Scientist: A phenylalanine on a helix near the end of the chain marks our site, with a strand and loops alongside. The target is an HTH LytTR-type domain-containing protein from Runella.

Its sequence: MTPMILFTLTTFESGQYVDFEKVVCITGDGNYSFIHLVDGQKLLVSKCLEQLELRLPPSQFLRIHKRYLINLRFVESIFPKQIKLTDGKVYAVARRRWPSVHSYFKQNSRR

The starting nanobody: QVQLQESGGGLVQAGGSLRLSCTTSGRDGWLLALSWFRQAPGEEREFVGAIKTLVPITYYADSVKGRFTISRDNAKNTFYLQMNSLKTEDTAVYYCAASDFFRDLTRAEEYKYWGQGTQVTVSS

In silico complex, binder last:
């Protein structure tokens, strides 16, 4: 079945279309961000993580660190103050963010 | 340790409907995936469907797509399998399962916690 035009397409920079359902996470580096795709590609965009966060559905993307925005679709494992994504990498949850992130996971996974 | 309890199994005529429930309890970590499997006599457990807990994305085996639906009631710590248009080949023991991690939602070895099973019998 040929998929229809995806409602998940977005543009982070002019002329750059990205299917946000294929974004594993976004990592910030000052005024730049790297978009990490499921196929291992990284896209560099000249927008900070906060700006990109505003363009993405908050029901699917969670800010866990000043430098990390993760796609909840790709969470593989959760440890105290750490989250493993399906890319095999472990991402730190900022100490100040952990209570809210932990509460979010409890509410949605087991109370 | 997480405990799972199925309910709602029984005898139903072909073409009929049945809803299974799975209640989760316990204090162990986070459950990231919830699923249904089934097993007919003499066969291996077969994936039926799954739901991710953090984003409610559902997955179904091809043999049940369009007929079965998984849903959750987080307030009751319960998830459901709504089975419509039942066929005699749907006859099996149905198991709910849960895991605090996953890579492949369709593989039974990915699931850490299992219920005891509930019999569904579809008569012609």
């Amino acid at each position: 079945m040929t998929p229809m035009i995806l409602f998940t397409l977005t543009t982070f920079e002019s002329g750059q279309y990205v299917d946000f359902e294929k974004v594993v996470c976004i990592t910030g580096d000052g005024n730049y961000s790297f978009i990490h795709l499921v196929d291992g590609q990284k896209l560099l965009v000249s927008k900070c993580l906060e700006q990109l966060e505003l363009r993405l559905p908050p029901s699917q993307f969670l800010r866990i660190h000043k430098r990390y925005l993760i796609n909840l679709r790709f969470v593989e494992s959760i440890f105290p103050k750490q989250i493993k994504l399906t890319d095999g990498k472990v991402y730190a949850v900022a100490r100040r963010r952990w209570p809210s992130v932990h509460s979010y996971f409890k509410q949605n996974s087991r109370r | 340790q997480v405990q799972l309890q199925e309910s709602g199994g029984g005898l139903v005529q072909a073409g009929g409907s049945l809803r299974l429930s799975c209640t989760t309890s316990g204090r162990d970590g986070w459950l990231l995936a919830l699923s249904w499997f089934r097993q007919a006599p003499g066969e291996e457990r077969e994936f039926v469907g799954a739901i991710k807990t953090l984003v409610p994305i559902t997955y179904y085996a091809d043999s049940v797509k369009g007929r079965f639906t998984i849903s959750r009631d987080n307030a009751k710590n319960t998830f459901y399998l709504q089975m419509n248009s039942l066929k005699t080949e749907d006859t099996a023991v149905y198991y709910c399962a849960a895991s605090d991690f996953f890579r492949d939602l369709t593989r039974a070895e990915e699931y850490k916690y299992w219920g005891q099973g509930t019999q569904v019998t579809v008569s012609s």

Colleague: That residue is the target's F105. Numbering runs sequentially along each chain, not by an antibody scheme. Every verdict on binding, like every structure, comes from computation rather than measurement.

Scientist: I'm worried W30->Q, in the binder's CDR1, might wreck binding. Should I be?

Colleague: Yes, binding is predicted to worsen. A large aromatic ring gives way to a polar amide, which may sacrifice hydrophobic surface, but neither design can be placed reliably on the target. The start remains the parent sequence, the best so far, on which the next variant is built.

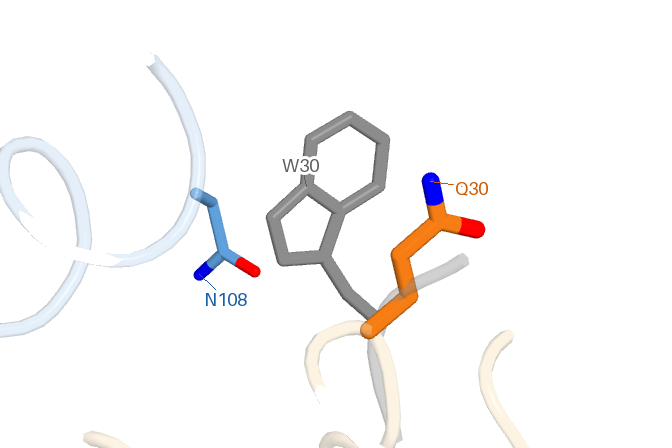
W30->Q near target N108, with the old binder laid onto the new pose; the old side chain is gray, the new one orange and the target blue. Only one of the repeated predictions is pictured each time, with dashes for its possible hydrogen bonds; the description keeps to bonds found in a majority of the models.

Scientist: If L54->Y and I57->Y go into CDR2, is the complex more or less stable?

Colleague: Less stable, in the prediction. Both aliphatic side chains become bulkier phenols. Without a dependable pose for either design, contacts can't explain the drop, and neither mutation can be singled out.

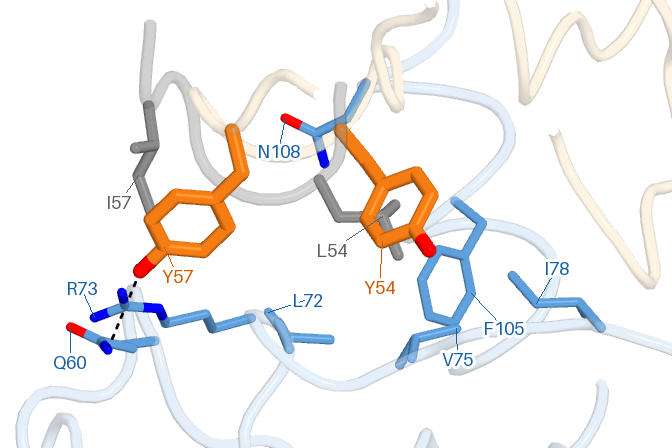
L54->Y and I57->Y among target residues including L72, R73, V75 and F105.

Scientist: Tell me what W30->T with L54->H does to affinity.

Colleague: It lowers predicted affinity. Both positions become more polar, which could remove surface suited to burial, but the binding geometry is still unresolved. The parent sequence stands.

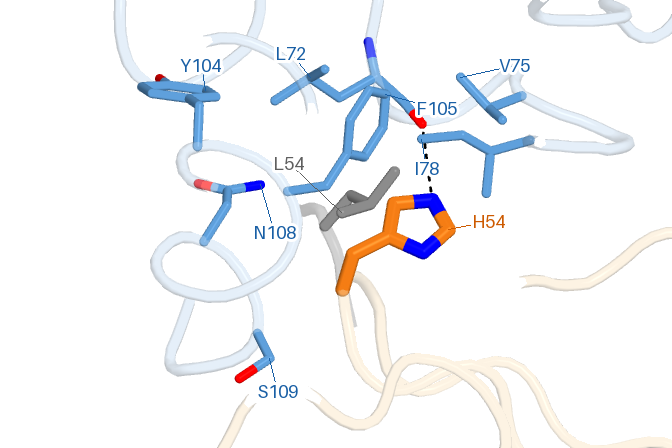
L54->H with target residues including L72, V75, F105 and S109.

Scientist: Does the L31->I variant, in CDR1, bind more tightly or more loosely than the parent sequence?

Colleague: More tightly, as modelled, so it becomes the parent sequence. A credible pose now emerges, with a backbone-to-backbone hydrogen bond between I31 and the target's loop residue S109. Isoleucine branches closer to the main chain than leucine, so it may help by restricting the shape of CDR1.

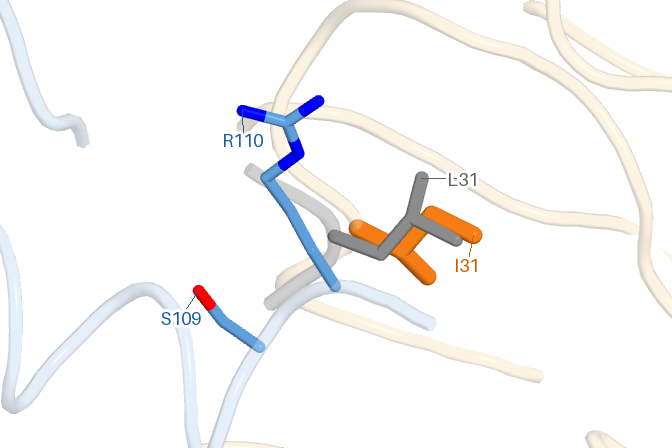
L31->I beside target S109 and R110.

Scientist: Does I31->R, together with F101->S in CDR3, weaken or strengthen binding?

Colleague: It weakens predicted binding sharply. In the parent sequence, I31 bonds to target S109 and F101 just grazes target E76 and S77; the variant has no reliable placement. A long charged side chain might disturb CDR1, or losing the ring might unsettle CDR3, but the effects can't be separated.

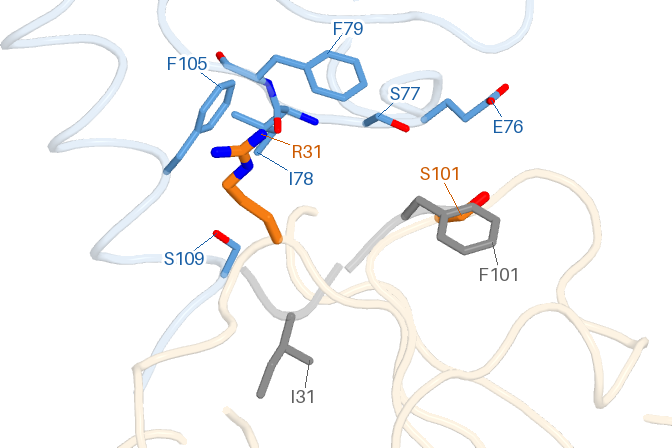
I31->R and F101->S laid onto the earlier pose, near target E76, S77 and S109.

Scientist: Rank I57->T against the parent sequence: which binds more strongly?

Colleague: The parent sequence, by a wide predicted margin. I57 rests against R73 in a target loop, whereas the threonine variant's pose is uncertain. Arginine has a hydrocarbon stem that isoleucine can cover, and a smaller, polar side chain probably does that poorly.

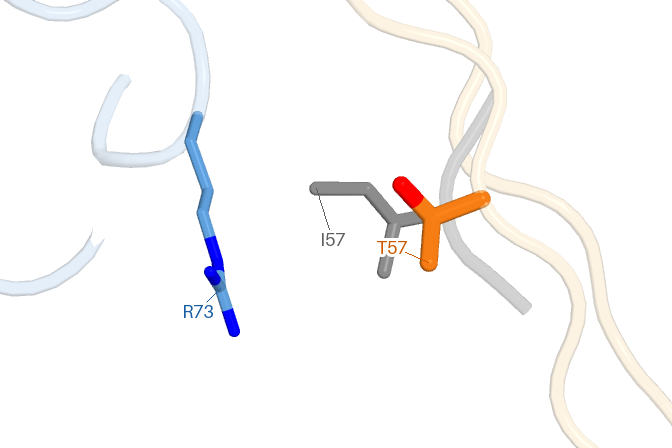
I57->T beside target R73.

Scientist: I'm worried K52->E, in CDR2, might wreck binding. Should I be?

Colleague: Yes, binding is predicted to worsen greatly. K52 hydrogen-bonds to the backbone of target R73, and with glutamate no convincing pose remains. The likely reason is that lysine can donate a hydrogen bond to a backbone carbonyl, while a carboxylate cannot.

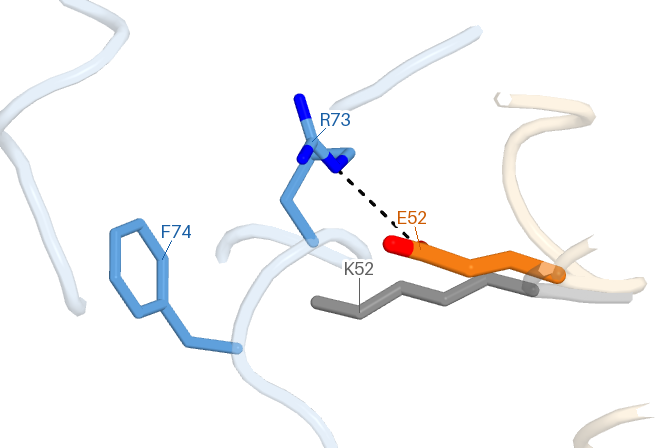
K52->E with target R73 and F74.

Scientist: With L32->V in CDR1, is the complex more or less stable?

Colleague: Less stable, as computed. L32 lies against S77 and I78 on the target's strand, while the variant can't be positioned with confidence. Valine is also hydrophobic but shorter, so reach seems to matter here.

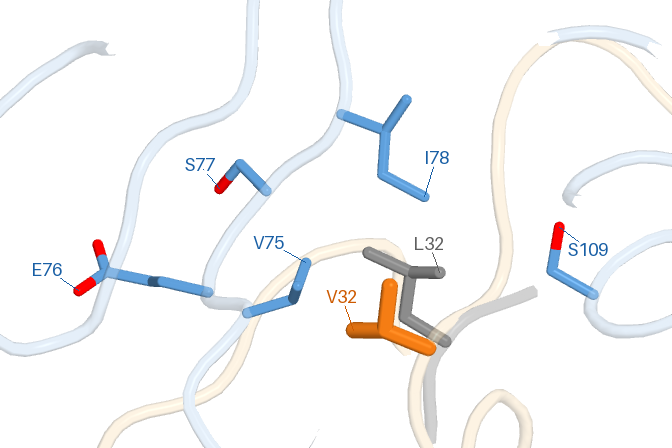
L32->V near target V75, E76, S77, I78 and S109.

Scientist: Tell me what W30->H does to affinity.

Colleague: It lowers predicted affinity a great deal. W30 nestles against the target's strand residue I78 and helix residues H102, F105 and K106. The histidine variant has no trustworthy pose. Its smaller, more polar ring probably can't span helix and strand as the indole does.

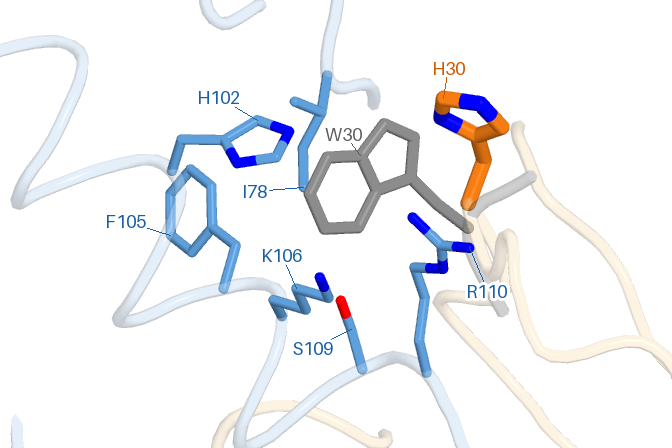
W30->H laid onto the earlier pose, with target residues including I78, H102, F105 and K106.

Scientist: Does the variant with L54->Y alone bind more tightly or more loosely?

Colleague: Far more loosely, by prediction. L54 fits against target V75, F105, N108 and S109, and tyrosine leaves the docking unclear. I infer that this spot suits a compact aliphatic group better than a ring, which also fits the earlier paired mutations to tyrosine and histidine.

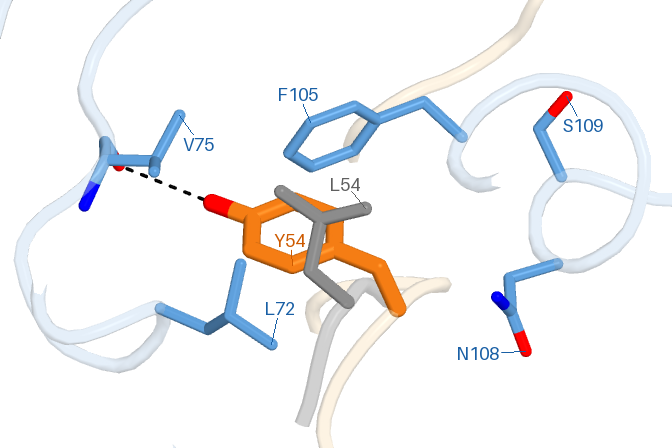
L54->Y among target L72, V75, F105, N108 and S109.

Scientist: Does R27->Q, in CDR1, weaken or strengthen binding?

Colleague: Neither; predicted binding holds steady. The backbone of R27 hydrogen-bonds to target R110, whereas Q27 makes no lasting contact. That bond and the positive charge both look dispensable, but with no gain the parent sequence keeps arginine.

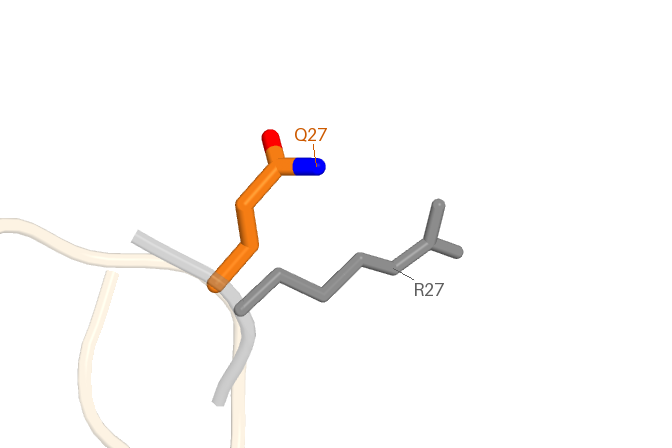
R27->Q, with no target residue close enough to be drawn.

Scientist: Rank K52->D plus F101->T against the parent sequence.

Colleague: The parent sequence is predicted to bind far more strongly. It has K52 bonded to the target's R73 backbone and F101 brushing E76 and S77, while the variant lacks a clear pose. An acid at 52 is the natural suspect, given K52->E, though threonine may contribute.

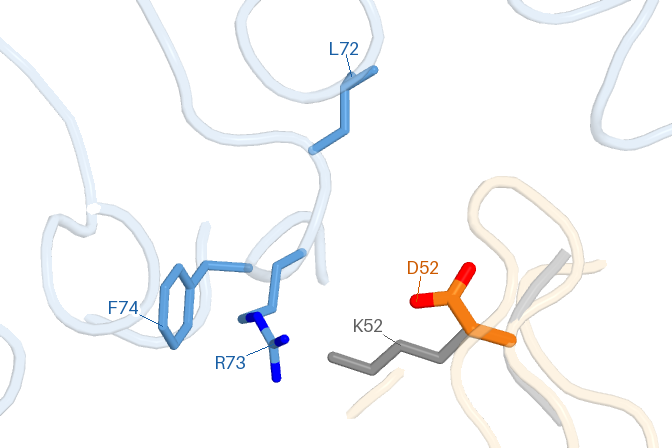
K52->D laid onto the earlier pose, beside target L72, R73 and F74.

Scientist: I'm worried F102->N, in CDR3, might wreck binding. Should I be?

Colleague: No, it is expected to enhance it, and it joins I31 in the parent sequence. N102 keeps phenylalanine's main-chain hydrogen bond with target E76 and adds a bond to the backbone of V75. A small amide plausibly suits this exposed backbone better than a phenyl ring. Elsewhere, the binder's G26 backbone gains a bond to target R111, and L54 loses contact with target N108.

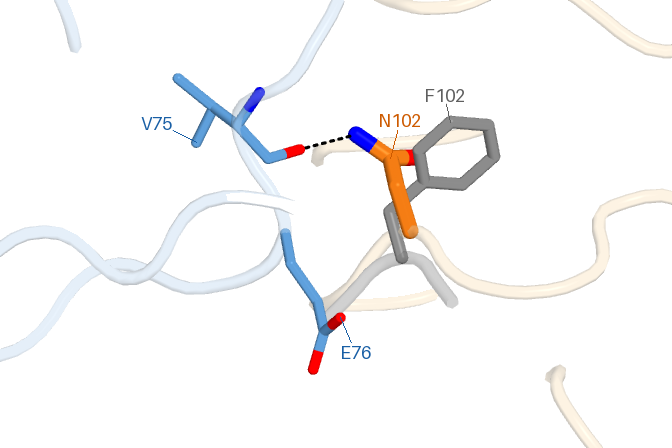
F102->N beside target V75 and E76.

Scientist: If R27->K goes in, is the complex more or less stable?

Colleague: About equally stable in the prediction, so it isn't carried forward. R27 now only skims target R110 and R111, and lysine keeps the charge without making any persistent contact. As with glutamine, little seems to depend on this side chain.

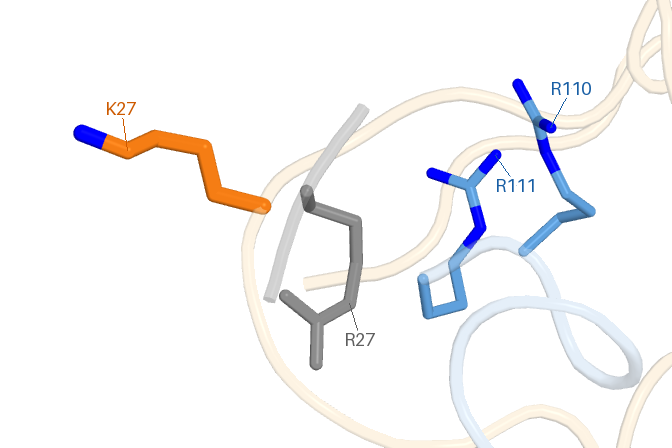
R27->K near target R110 and R111.

Scientist: Tell me what L32->P does to affinity.

Colleague: It lowers modelled affinity steeply. L32 leans on target I78, and the proline variant has no settled pose. Like valine, proline lacks leucine's reach. It also constrains the backbone and removes its amide hydrogen, which may distort CDR1.

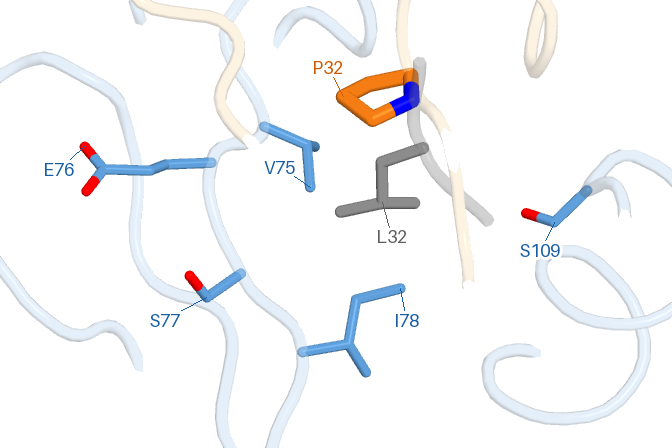
L32->P with target V75, E76, S77, I78 and S109.

Scientist: Does the variant with W30->V and L32->Q bind more tightly or more loosely?

Colleague: Much more loosely, according to the prediction. Both original residues touch target I78, and W30 also covers H102, F105 and K106. The variant's placement is unreliable. Shrinking one side chain and making the other polar probably dismantles a shared hydrophobic patch, though their separate costs are unknown.

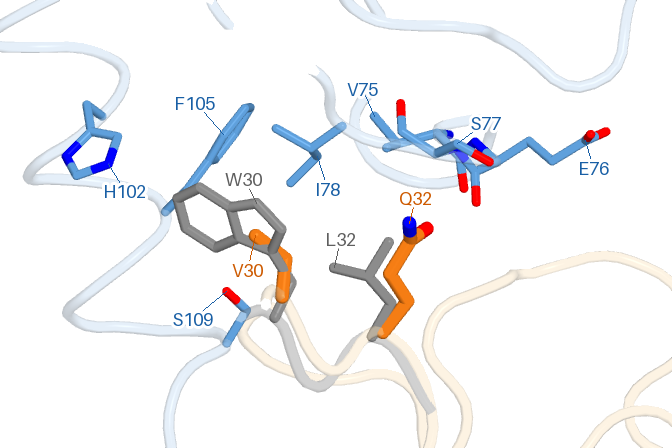
W30->V and L32->Q with target residues including I78, H102 and F105.

Scientist: Does F101->H weaken or strengthen binding?

Colleague: Neither; computed binding is about level, and the parent sequence stays. Histidine grazes target E76 and S77 just as phenylalanine does. The binder's R103 gains a salt bridge with E76 and its framework R72 bonds to the backbone of target R111, while G26 loses its bond to R111. Those shifts bring no net benefit.

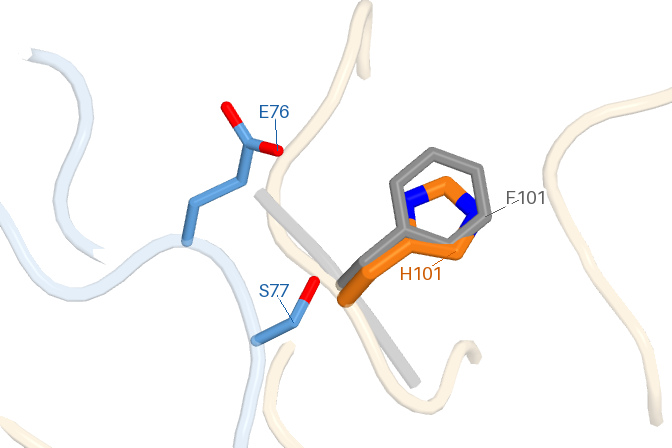
F101->H beside target E76 and S77.

Scientist: Rank F101->R plus N102->G against the parent sequence.

Colleague: The variant appears stronger in the prediction and becomes the parent sequence. Where F101 hardly made contact, R101 forms a salt bridge with target E76, despite sitting near the like-charged K84. G102 gives up asparagine's bond to V75 but retains the main-chain bond with E76. The binder's R103 also pairs with E76, W30 gains contact with target S109, and G26 loses its bond to R111. Charge pairing and glycine's flexibility may both help, but neither mutation is tested alone.

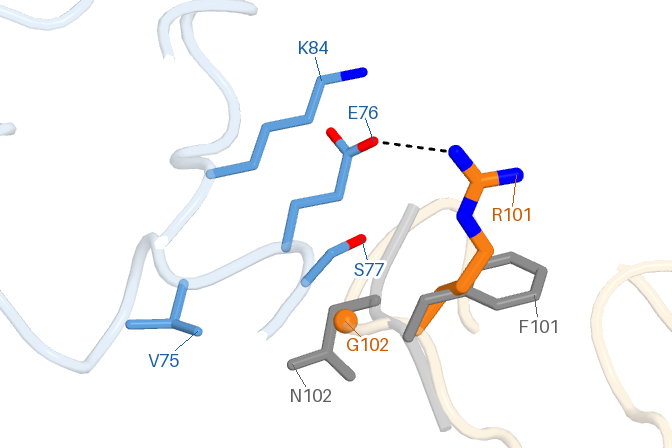
F101->R and N102->G with target V75, E76, S77 and K84.

Scientist: I'm worried I31->S might wreck binding. Should I be?

Colleague: Yes, binding is predicted to worsen, so isoleucine stays. Serine preserves the backbone bond with target S109, but neighbouring W30 no longer rests on that residue. Since leucine also does worse, isoleucine's particular shape may help position the loop.

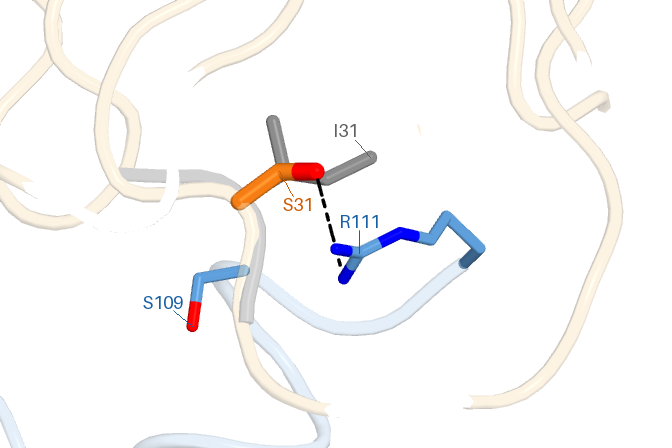
I31->S near target S109 and R111.

Scientist: Which design comes out best overall?

Colleague: The one carrying L31->I, F101->R and F102->G relative to the start. Its predicted binding is far better than the start's, with moderate confidence in the modelled interface.

Its sequence: QVQLQESGGGLVQAGGSLRLSCTTSGRDGWILALSWFRQAPGEEREFVGAIKTLVPITYYADSVKGRFTISRDNAKNTFYLQMNSLKTEDTAVYYCAASDRGRDLTRAEEYKYWGQGTQVTVSS

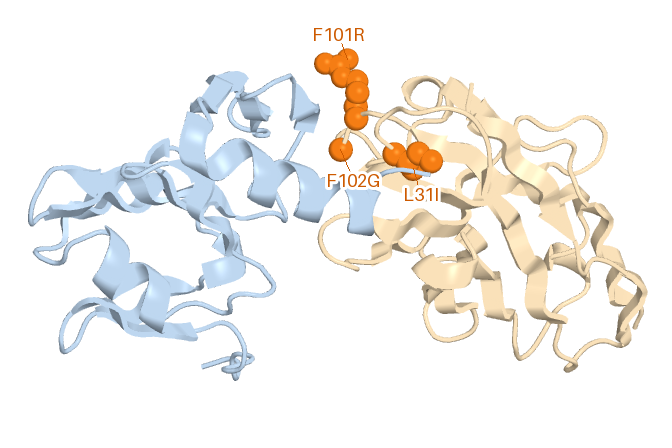
The whole final complex, with the target pale blue, the binder pale orange and side chains that differ from the start as orange spheres.

Scientist: So what does this target want from a binder?

Colleague: The predictions favor hydrophobic side chains of well-matched size. In CDR1, that means tryptophan at 30 spanning target I78 and the F105 helix, leucine at 32 reaching I78, and isoleucine at 31, whose backbone bonds to S109. In CDR2, it means leucine at 54 against target L72, V75 and F105, and isoleucine at 57 against R73.

For polar contacts, they favor lysine at 52 bonding to the target's R73 backbone, and a CDR3 that engages E76 through arginines at 101 and 103 and the backbone of a small residue at 102. Position 27 tolerates glutamine or lysine.

They disfavor an acid at 52, a ring at 54, smaller or more polar replacements at 30, 32 and 57, and serine or leucine at 31.